The target is a YCII-related domain-containing protein from Alphaproteobacteria.

Target sequence: MTWDGVVREKILPLFIVTMTHPDGDGWGQHVAAHVAFLQRLIVAGKIRVSGPAMGLGKRAGFIIMTVADAEEAGSLIEQDPFAIEGLIDDLTILEWTPMFGSLAGNGD

Starting minibinder sequence: MIVFSLDSGGYRYILRKDDDGRFSIYVIDGSPPDREPRLLYNFRESDIPDPDDPETLRSLVMYGIAENERRQ

Modelled complex:
């Protein structure tokens, strides 16, 4: 990719969103609705990639969002069926600049 | 009816669709001869906007795989 100059362009940041979910039946009762929520935001251009995360001994999700700021990320996550049903134990929203590696190479 | 199955990590995962529009995701351990399928979770066809989309259904099975791996 070639830079055209030093003009201040709007470059939307990426946001890493992580969430964990409690044990019990709630997850299974709402995961299909959660997937539908993710797909809607992917179609809307608000989520670049998402999936379950492993290694914490808990149910966890990892989402890369293309939104204007952390406030928009949080507002959209409030619409997650897991959030609505009180099934998010930990939530982290972090602005991220992918600078190195194959995911950084096509940073559109 | 069985919609599809796949093998991962020594387990077989099966997506079934019931006559009443319910999908169920089962796992079968790969070793013993008399293993019964274990239910991971289920959902209704109406819970998803595109129930005929193979990508959507595969994604829901992949969530079942992640859950079974977490339980191990």
């Amino acid at each position: 990719m070639t830079w055209d100059g030093v003009v201040r362009e709007k470059i939307l940041p990426l946001f890493i969103v992580t969430m964990t979910h409690p044990d019990g039946d709630g997850w299974g009762q709402h995961v299909a609705a959660h997937v539908a929520f993710l797909q809607r935001l992917i179609v809307a251009g608000k989520i670049r990639v998402s999936g379950p995360a492993m290694g914490l001994g808990k149910r966890a999700g990892f989402i890369i969002m293309t939104v204007a700021d952390a406030e928009e990320a949080g507002s959209l996550i409030e619409q997650d069926p897991f959030a609505i049903e009180g099934l998010i134990d930990d939530l982290t929203i972090l602005e991220w600049t992918p600078m190195f590696g194959s995911l950084a190479g096509n940073g559109d | 009816m069985i919609v599809f199955s796949l093998d991962s990590g020594g387990y077989r995962y099966i997506l079934r669709k019931d006559d009443d529009g319910r999908f169920s995701i089962y796992v079968i351990d790969g070793s013993p001869p008399d293993r019964e399928p274990r239910l991971l979770y289920n959902f209704r066809e109406s819970d998803i906007p595109d129930p005929d989309d193979p990508e959507t259904l595969r994604s829901l099975v992949m969530y079942g795989i992640a859950e079974n791996e977490r339980r191990q």

Every structure here is predicted, and every effect on binding is computed from those models rather than measured.

The E69D mutant shows improved predicted binding to the target. On the binder's helix, Glu69 only grazes the target's Met54, whereas Asp69 packs against it and hydrogen bonds to the backbone of the adjacent Gly55. The binder's Ala66 also comes to rest on Met54. The shorter side chain seems to hold its carboxylate at a better distance for this target loop. The mutant becomes the parent sequence, the design on which subsequent changes are made.

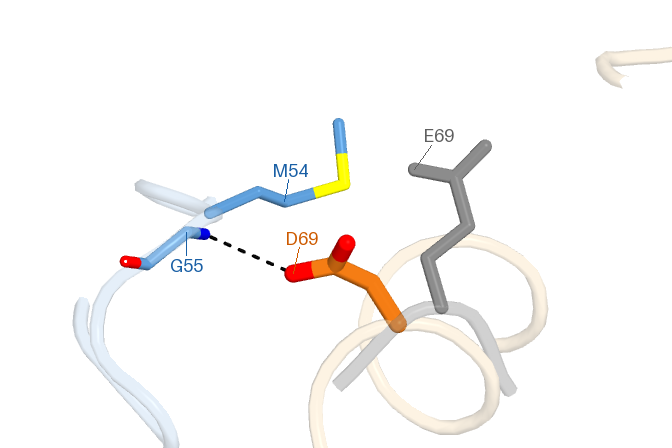
E69D beside the target's Met54 and Gly55, with the old side chain in gray, the new one in orange and target residues in blue. Dashes in these pictures mark polar contacts in a single prediction; the text follows the consensus of the predictions, so the two can differ.

Next come T56N, Y63V, A66F and R70L together, and the result is a far looser predicted binder than the parent sequence. No reliable pose emerges. In the parent, the binder's Tyr63 lies across the target's Trp27, Val31, His34, Val35 and Pro52, a surface that valine could hardly cover. But the binder also gives up Thr56, which hydrogen bonds to the target's Gln39, and Arg70, which pairs with its Asp23, so no single change can be blamed.

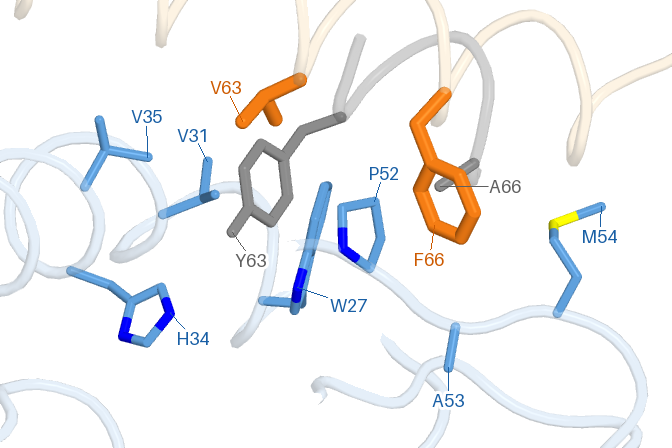
Y63V and A66F, with target residues including Trp27, Val35, Pro52 and Met54.

D69L likely disfavors complex formation, and strongly. Leucine might seem a natural partner for the target's Met54, yet it scarcely reaches it, and the binder's Ala66 loses that contact too. Its side chain also cannot hydrogen bond to the target's Gly55, which suggests that the polar tip of the aspartate helps seat this end of the helix. Asp69 stays.

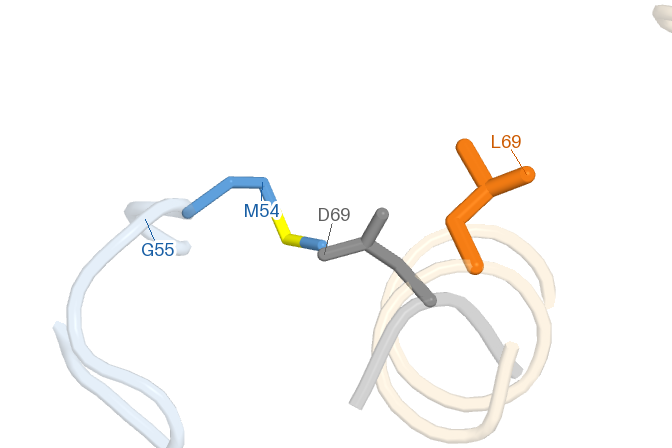
D69L next to the target's Met54 and Gly55.

Swapping in P49E, E67D, D69E and R70Y is expected to leave the binder weaker. Glu49, in a binder loop, trades proline's packing on the target's Ala36 for a salt bridge with Arg40, and Asp67 keeps the old glutamate's contacts with the target's Trp27 and Arg59. Tyr70 hydrogen bonds to the target's Asp23 in place of the salt bridge and adds packing on Met54. However, D69E undoes the earlier gain at Met54 and Gly55, and the binder's Arg71 now sits near the like-charged target Arg59. These costs may be masking useful changes, but none of the four is kept.

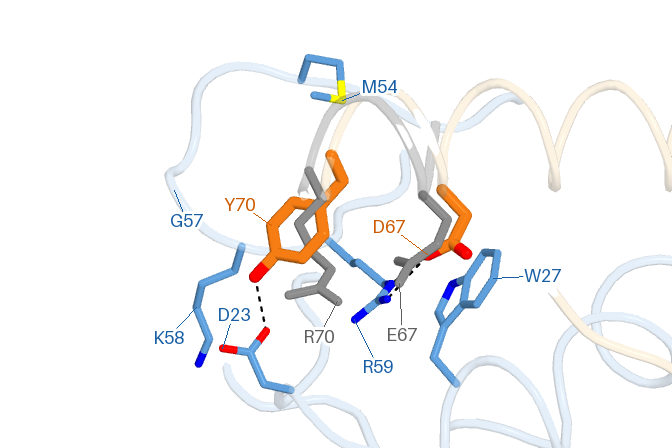
R70Y and E67D, with target residues including Asp23, Trp27, Met54 and Arg59.

The Y63H mutant shows sharply reduced predicted binding, and the complex can no longer be modelled with confidence. Histidine is aromatic, but it is smaller and more polar than tyrosine and probably a poor cover for the largely nonpolar patch formed by the target's Trp27, Val31, Val35 and Pro52. That one change unsettles the whole model marks the binder's Tyr63 as a likely anchor.

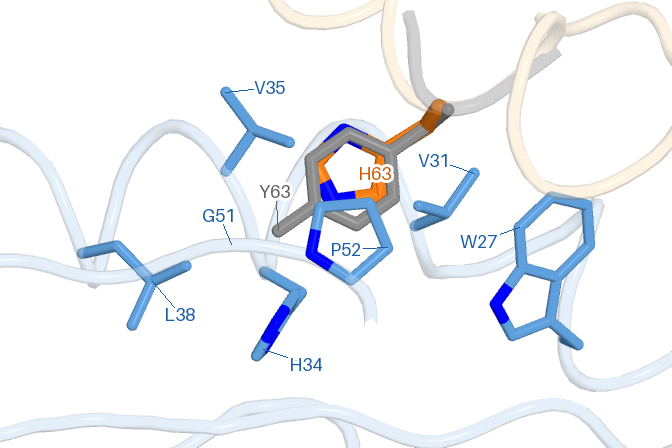
Y63H among target residues including Trp27, Val31, His34, Val35 and Pro52.

With T56Q, the result is a looser predicted binder than the parent sequence. Thr56, on the binder's helix, hydrogen bonds to the target's Gln39, while Gln56 finds no stable partner, and the binder's Ile48 slips off the target's Ala32. Glutamine can make hydrogen bonds too, but it is presumably too long and flexible to reproduce this one.

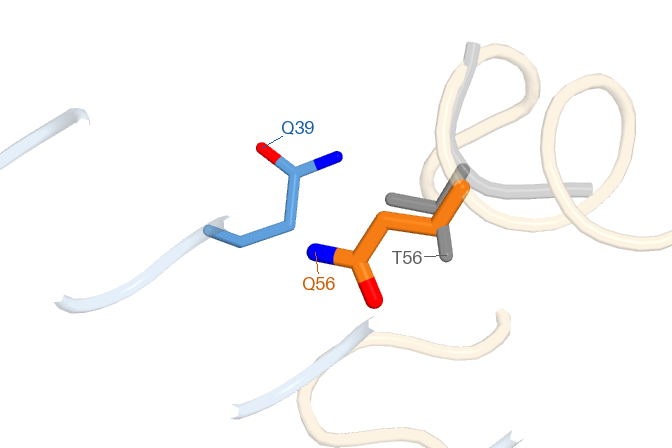
T56Q opposite the target's Gln39.

Y63F likely disfavors complex formation, though less severely than histidine at this position. The binder's Phe63 packs against the same five target residues as the tyrosine, so the contacts do not explain the loss. The hydroxyl appears to contribute something, although no specific partner for it is evident, and Tyr63 is retained.

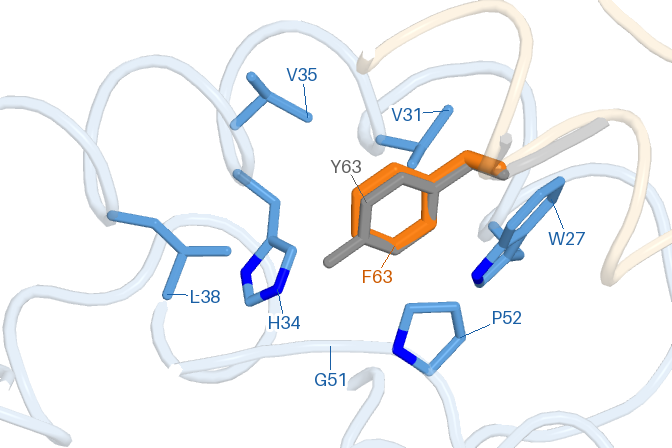
Y63F with target residues including Trp27, Val31, His34, Val35 and Pro52.

Swapping in Y63K is expected to leave the binder much weaker. The model gives no dependable placement. Lysine replaces a broad ring with a thin, flexible chain and would bring a charge onto the target's nonpolar patch. Together with the histidine and phenylalanine mutants, this suggests that a six-membered aromatic ring is what holds the pose.

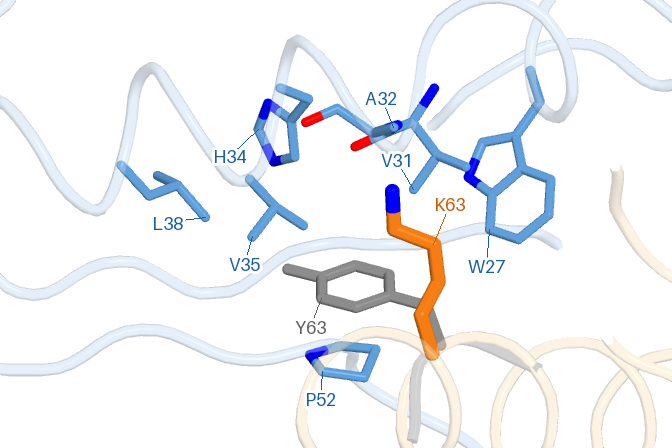
Y63K laid onto the earlier design's pose, near the target's Trp27, Val31, Val35 and Pro52.

The D69V mutant shows reduced predicted binding. The binder's Val69 still packs on the target's Met54, which may be why it suffers less than leucine, but the hydrogen bond to the Gly55 backbone is gone. Of aspartate, glutamate, leucine and valine, only aspartate makes both contacts, and it remains in place.

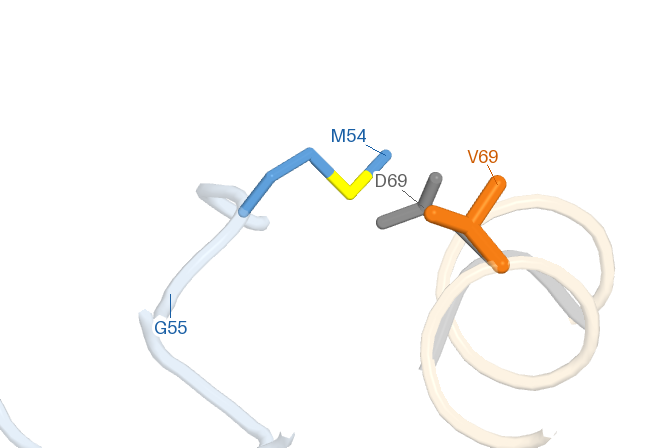
D69V alongside the target's Met54 and Gly55.

For L60V, the prediction is a looser binder than the parent sequence. Leu60 on the binder's helix packs against Ala32 and Val35 on a target helix, and valine touches the same pair. With no partner lost, the cause is uncertain; the shorter side chain may fill the space less well, and its beta branching is less suited to a helix.

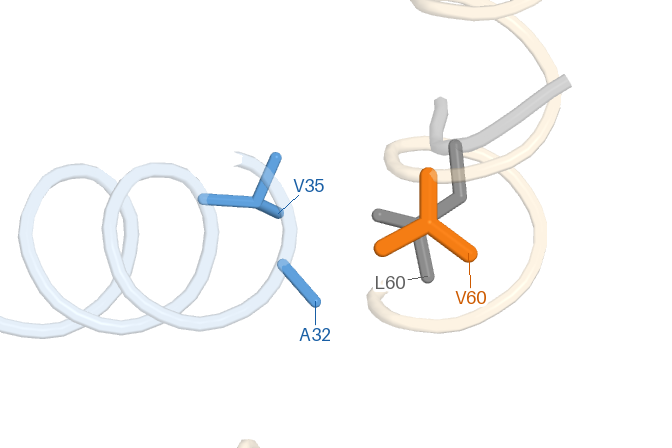
L60V facing the target's Ala32 and Val35.

S59I likely favors complex formation. The binder's Ser59 has no lasting contact with the target, while Ile59 packs on Val35, joining the binder's Leu60 and Tyr63 around that side chain. The added nonpolar contact apparently outweighs two losses, the binder's Pro49 against the target's Ala36 and its Tyr63 against His34. This mutant is the new parent sequence.

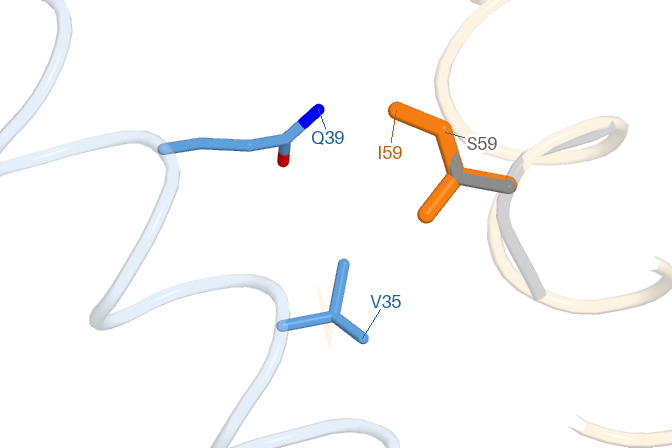
S59I near the target's Val35 and Gln39.

Swapping in I59L, A66V, D69R and R70V is expected to leave the binder far weaker, and no trustworthy pose is found. D69R removes the aspartate that suits the target's Met54 and Gly55 and could bring a positive charge toward its Lys58 and Arg59. R70V gives up the salt bridge to the target's Asp23, and A66V adds bulk against Pro52. Any of these could contribute, and the part played by I59L cannot be separated out.

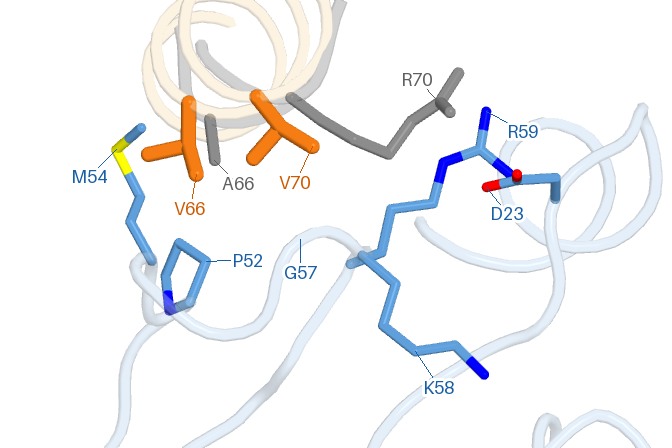
R70V and A66V, with target residues including Asp23, Pro52, Met54 and Arg59.

The mutant combining Y11F, D47T, E67D and R70W shows improved predicted binding. The binder's Arg70 pairs with the target's Asp23, but at the price of lying close to the positively charged Arg59. Trp70 gives up both interactions and spreads its ring over the target's Trp27, Pro52, Met54, Arg59 and Ala60. In the binder's loop, Thr47 packs on the target's Ala32 and Ala33, which Asp47 only brushes. Asp67 preserves the salt bridge to Arg59, and Phe11, on a binder strand, has no consistent target contact.

There are costs: the binder's Tyr41, Ile59 and Ala66 lose their packing on Trp27, Val35 and Met54, respectively, and its Arg71 approaches the target's Arg59. The tryptophan is a tempting explanation for the gain, but it is not tested alone. All four changes enter the parent sequence.

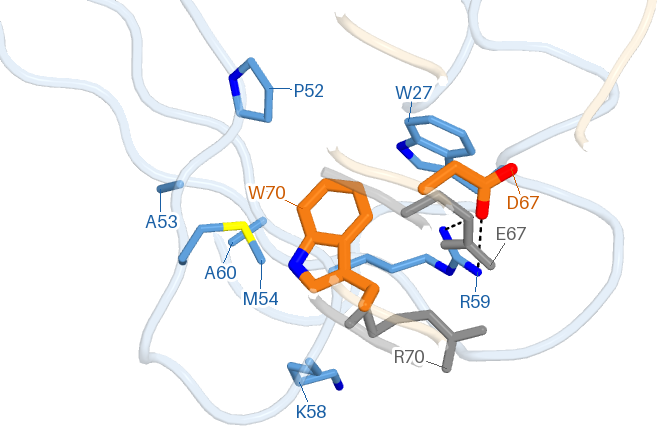
R70W and E67D, with target residues including Trp27, Pro52, Met54, Arg59 and Ala60.

When T47Y, I48Y, I59Y and Y63W are made together, the predicted binder is far looser than the parent sequence. It has no well-defined pose. Each change enlarges a side chain facing the target helix that carries Ala32, Ala33 and Val35, and one replaces the anchoring tyrosine. Crowding is a plausible cause, though there are no new contacts to check it against.

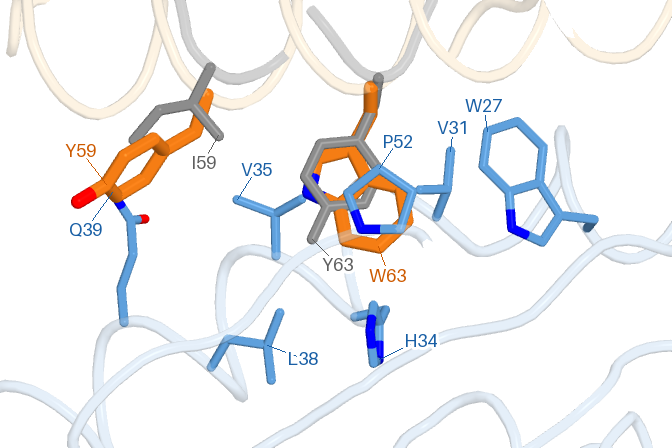
Y63W and I59Y, with target residues including Trp27, Val31, Val35 and Gln39.

The combination of I48W, T56Q, I59L and D69P likely disfavors complex formation by a wide margin. The binder cannot be placed with any confidence. T56Q on its own already costs the hydrogen bond to the target's Gln39, while proline at binder position 69 could distort the helix where it meets Met54. Tryptophan may also be too large opposite the target's Ala32, but the effects cannot be untangled.

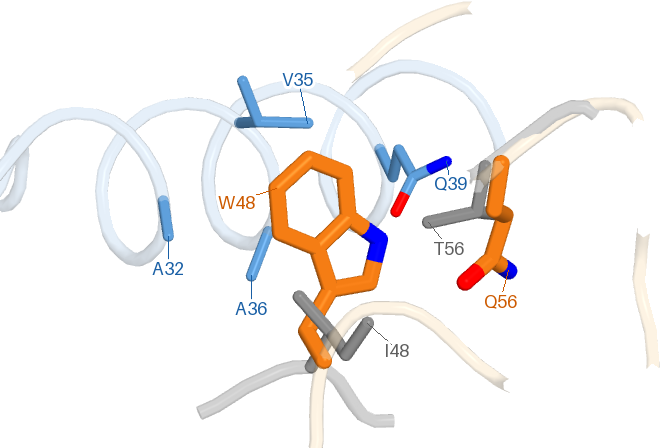
I48W and T56Q laid onto the earlier design's pose, by the target's Ala32, Val35, Ala36 and Gln39.

Swapping in R38K, R44A, P49D and D52Y is expected to leave the binder stronger. Where the binder's Pro49 makes only glancing contact with the target's Ala36, Asp49 forms a salt bridge with Arg40, and the binder's Ile59 regains its packing on Val35. Binder positions 38 and 44, on a strand, and 52, in a loop, have no persistent target contact before or after. The salt bridge is the most visible gain, but indirect effects are possible, and Glu49 makes the same pairing in an earlier mutant that fares worse than its parent. All four changes are carried forward.

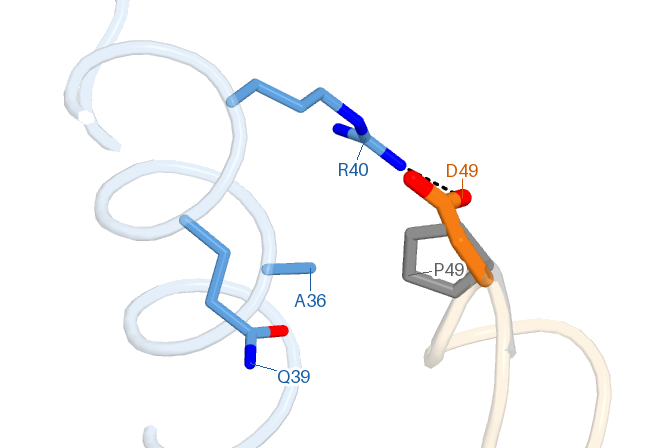
P49D with the target's Ala36, Gln39 and Arg40.

The mutant carrying I48M, T56N, Y63W and A66F shows greatly reduced predicted binding, with no credible pose. The binder's Tyr63 and Ala66 both rest on the target's Pro52, and enlarging them together may keep the helix from lying against it. The contacts of the binder's Thr56 with Gln39 and Ile48 with Ala32 are also put at risk, so the cause stays open.

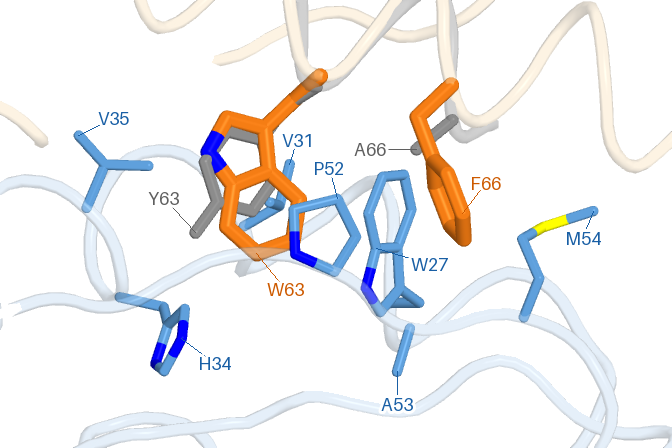
Y63W and A66F, with target residues including Trp27, Val35, Pro52 and Met54.

With I59F, L60V, Y63F and D67S, the result is a much looser predicted binder than the parent sequence. The model does not settle on a convincing complex. L60V and Y63F are each unfavorable alone, serine cannot keep the salt bridge to the target's Arg59, and Phe59 alters a third side chain around the target's Val35. Several losses probably add up.

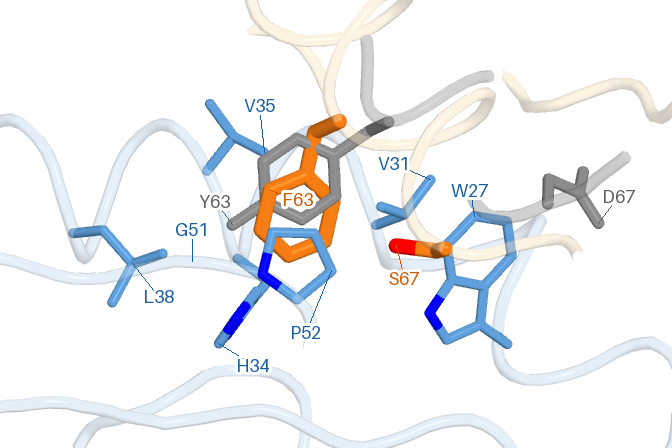
Y63F and D67S, with target residues including Trp27, Val31, Val35 and Pro52.

The best design overall carries Y11F, R38K, R44A, D47T, P49D, D52Y, S59I, E67D, E69D and R70W. It is predicted to bind far better than the starting sequence, and its interface is modelled with confidence.

Final sequence: MIVFSLDSGGFRYILRKDDDGRFSIYVIDGSPPDREPKLLYNFAESTIDDPYDPETLRILVMYGIADNDWRQ

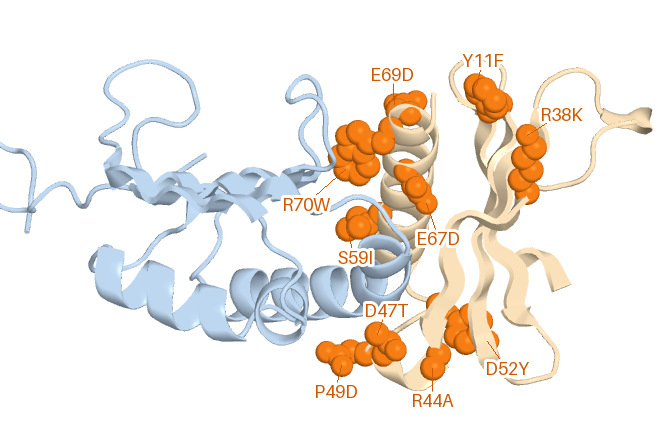
The whole final complex, with the target in pale blue, the binder in pale orange and side chains that differ from the start as orange spheres.

The predictions favor a binder that lays a helix across the target's Trp27, Val31, Val35 and Pro52. Binder position 63 is the anchor and prefers tyrosine; phenylalanine costs something, and histidine or lysine costs the pose. Beside it, Ile59 and Leu60 are favored over serine and valine, respectively, for covering the target's Val35. Ala66 fits against Pro52, while the binder's Tyr41, Phe43, Thr47 and Ile48 cover the stretch around the target's Val31 and Ala32.

At the edges, the models favor short polar side chains: threonine at binder position 56 for the target's Gln39, and aspartate at 69 beside Met54, although its hydrogen bond to Gly55 is not evident in the final model. They also support acids at 49 and 67 for the target's Arg40 and Arg59, and a broad aromatic at 70, but these are only tested in combination. The binder's Arg71 remains close to the target's Arg59, an unresolved like-charge contact. What the predictions argue against is replacing Tyr63, shortening Leu60, lengthening Thr56, making position 69 nonpolar, or adding several bulky side chains to the interface at once.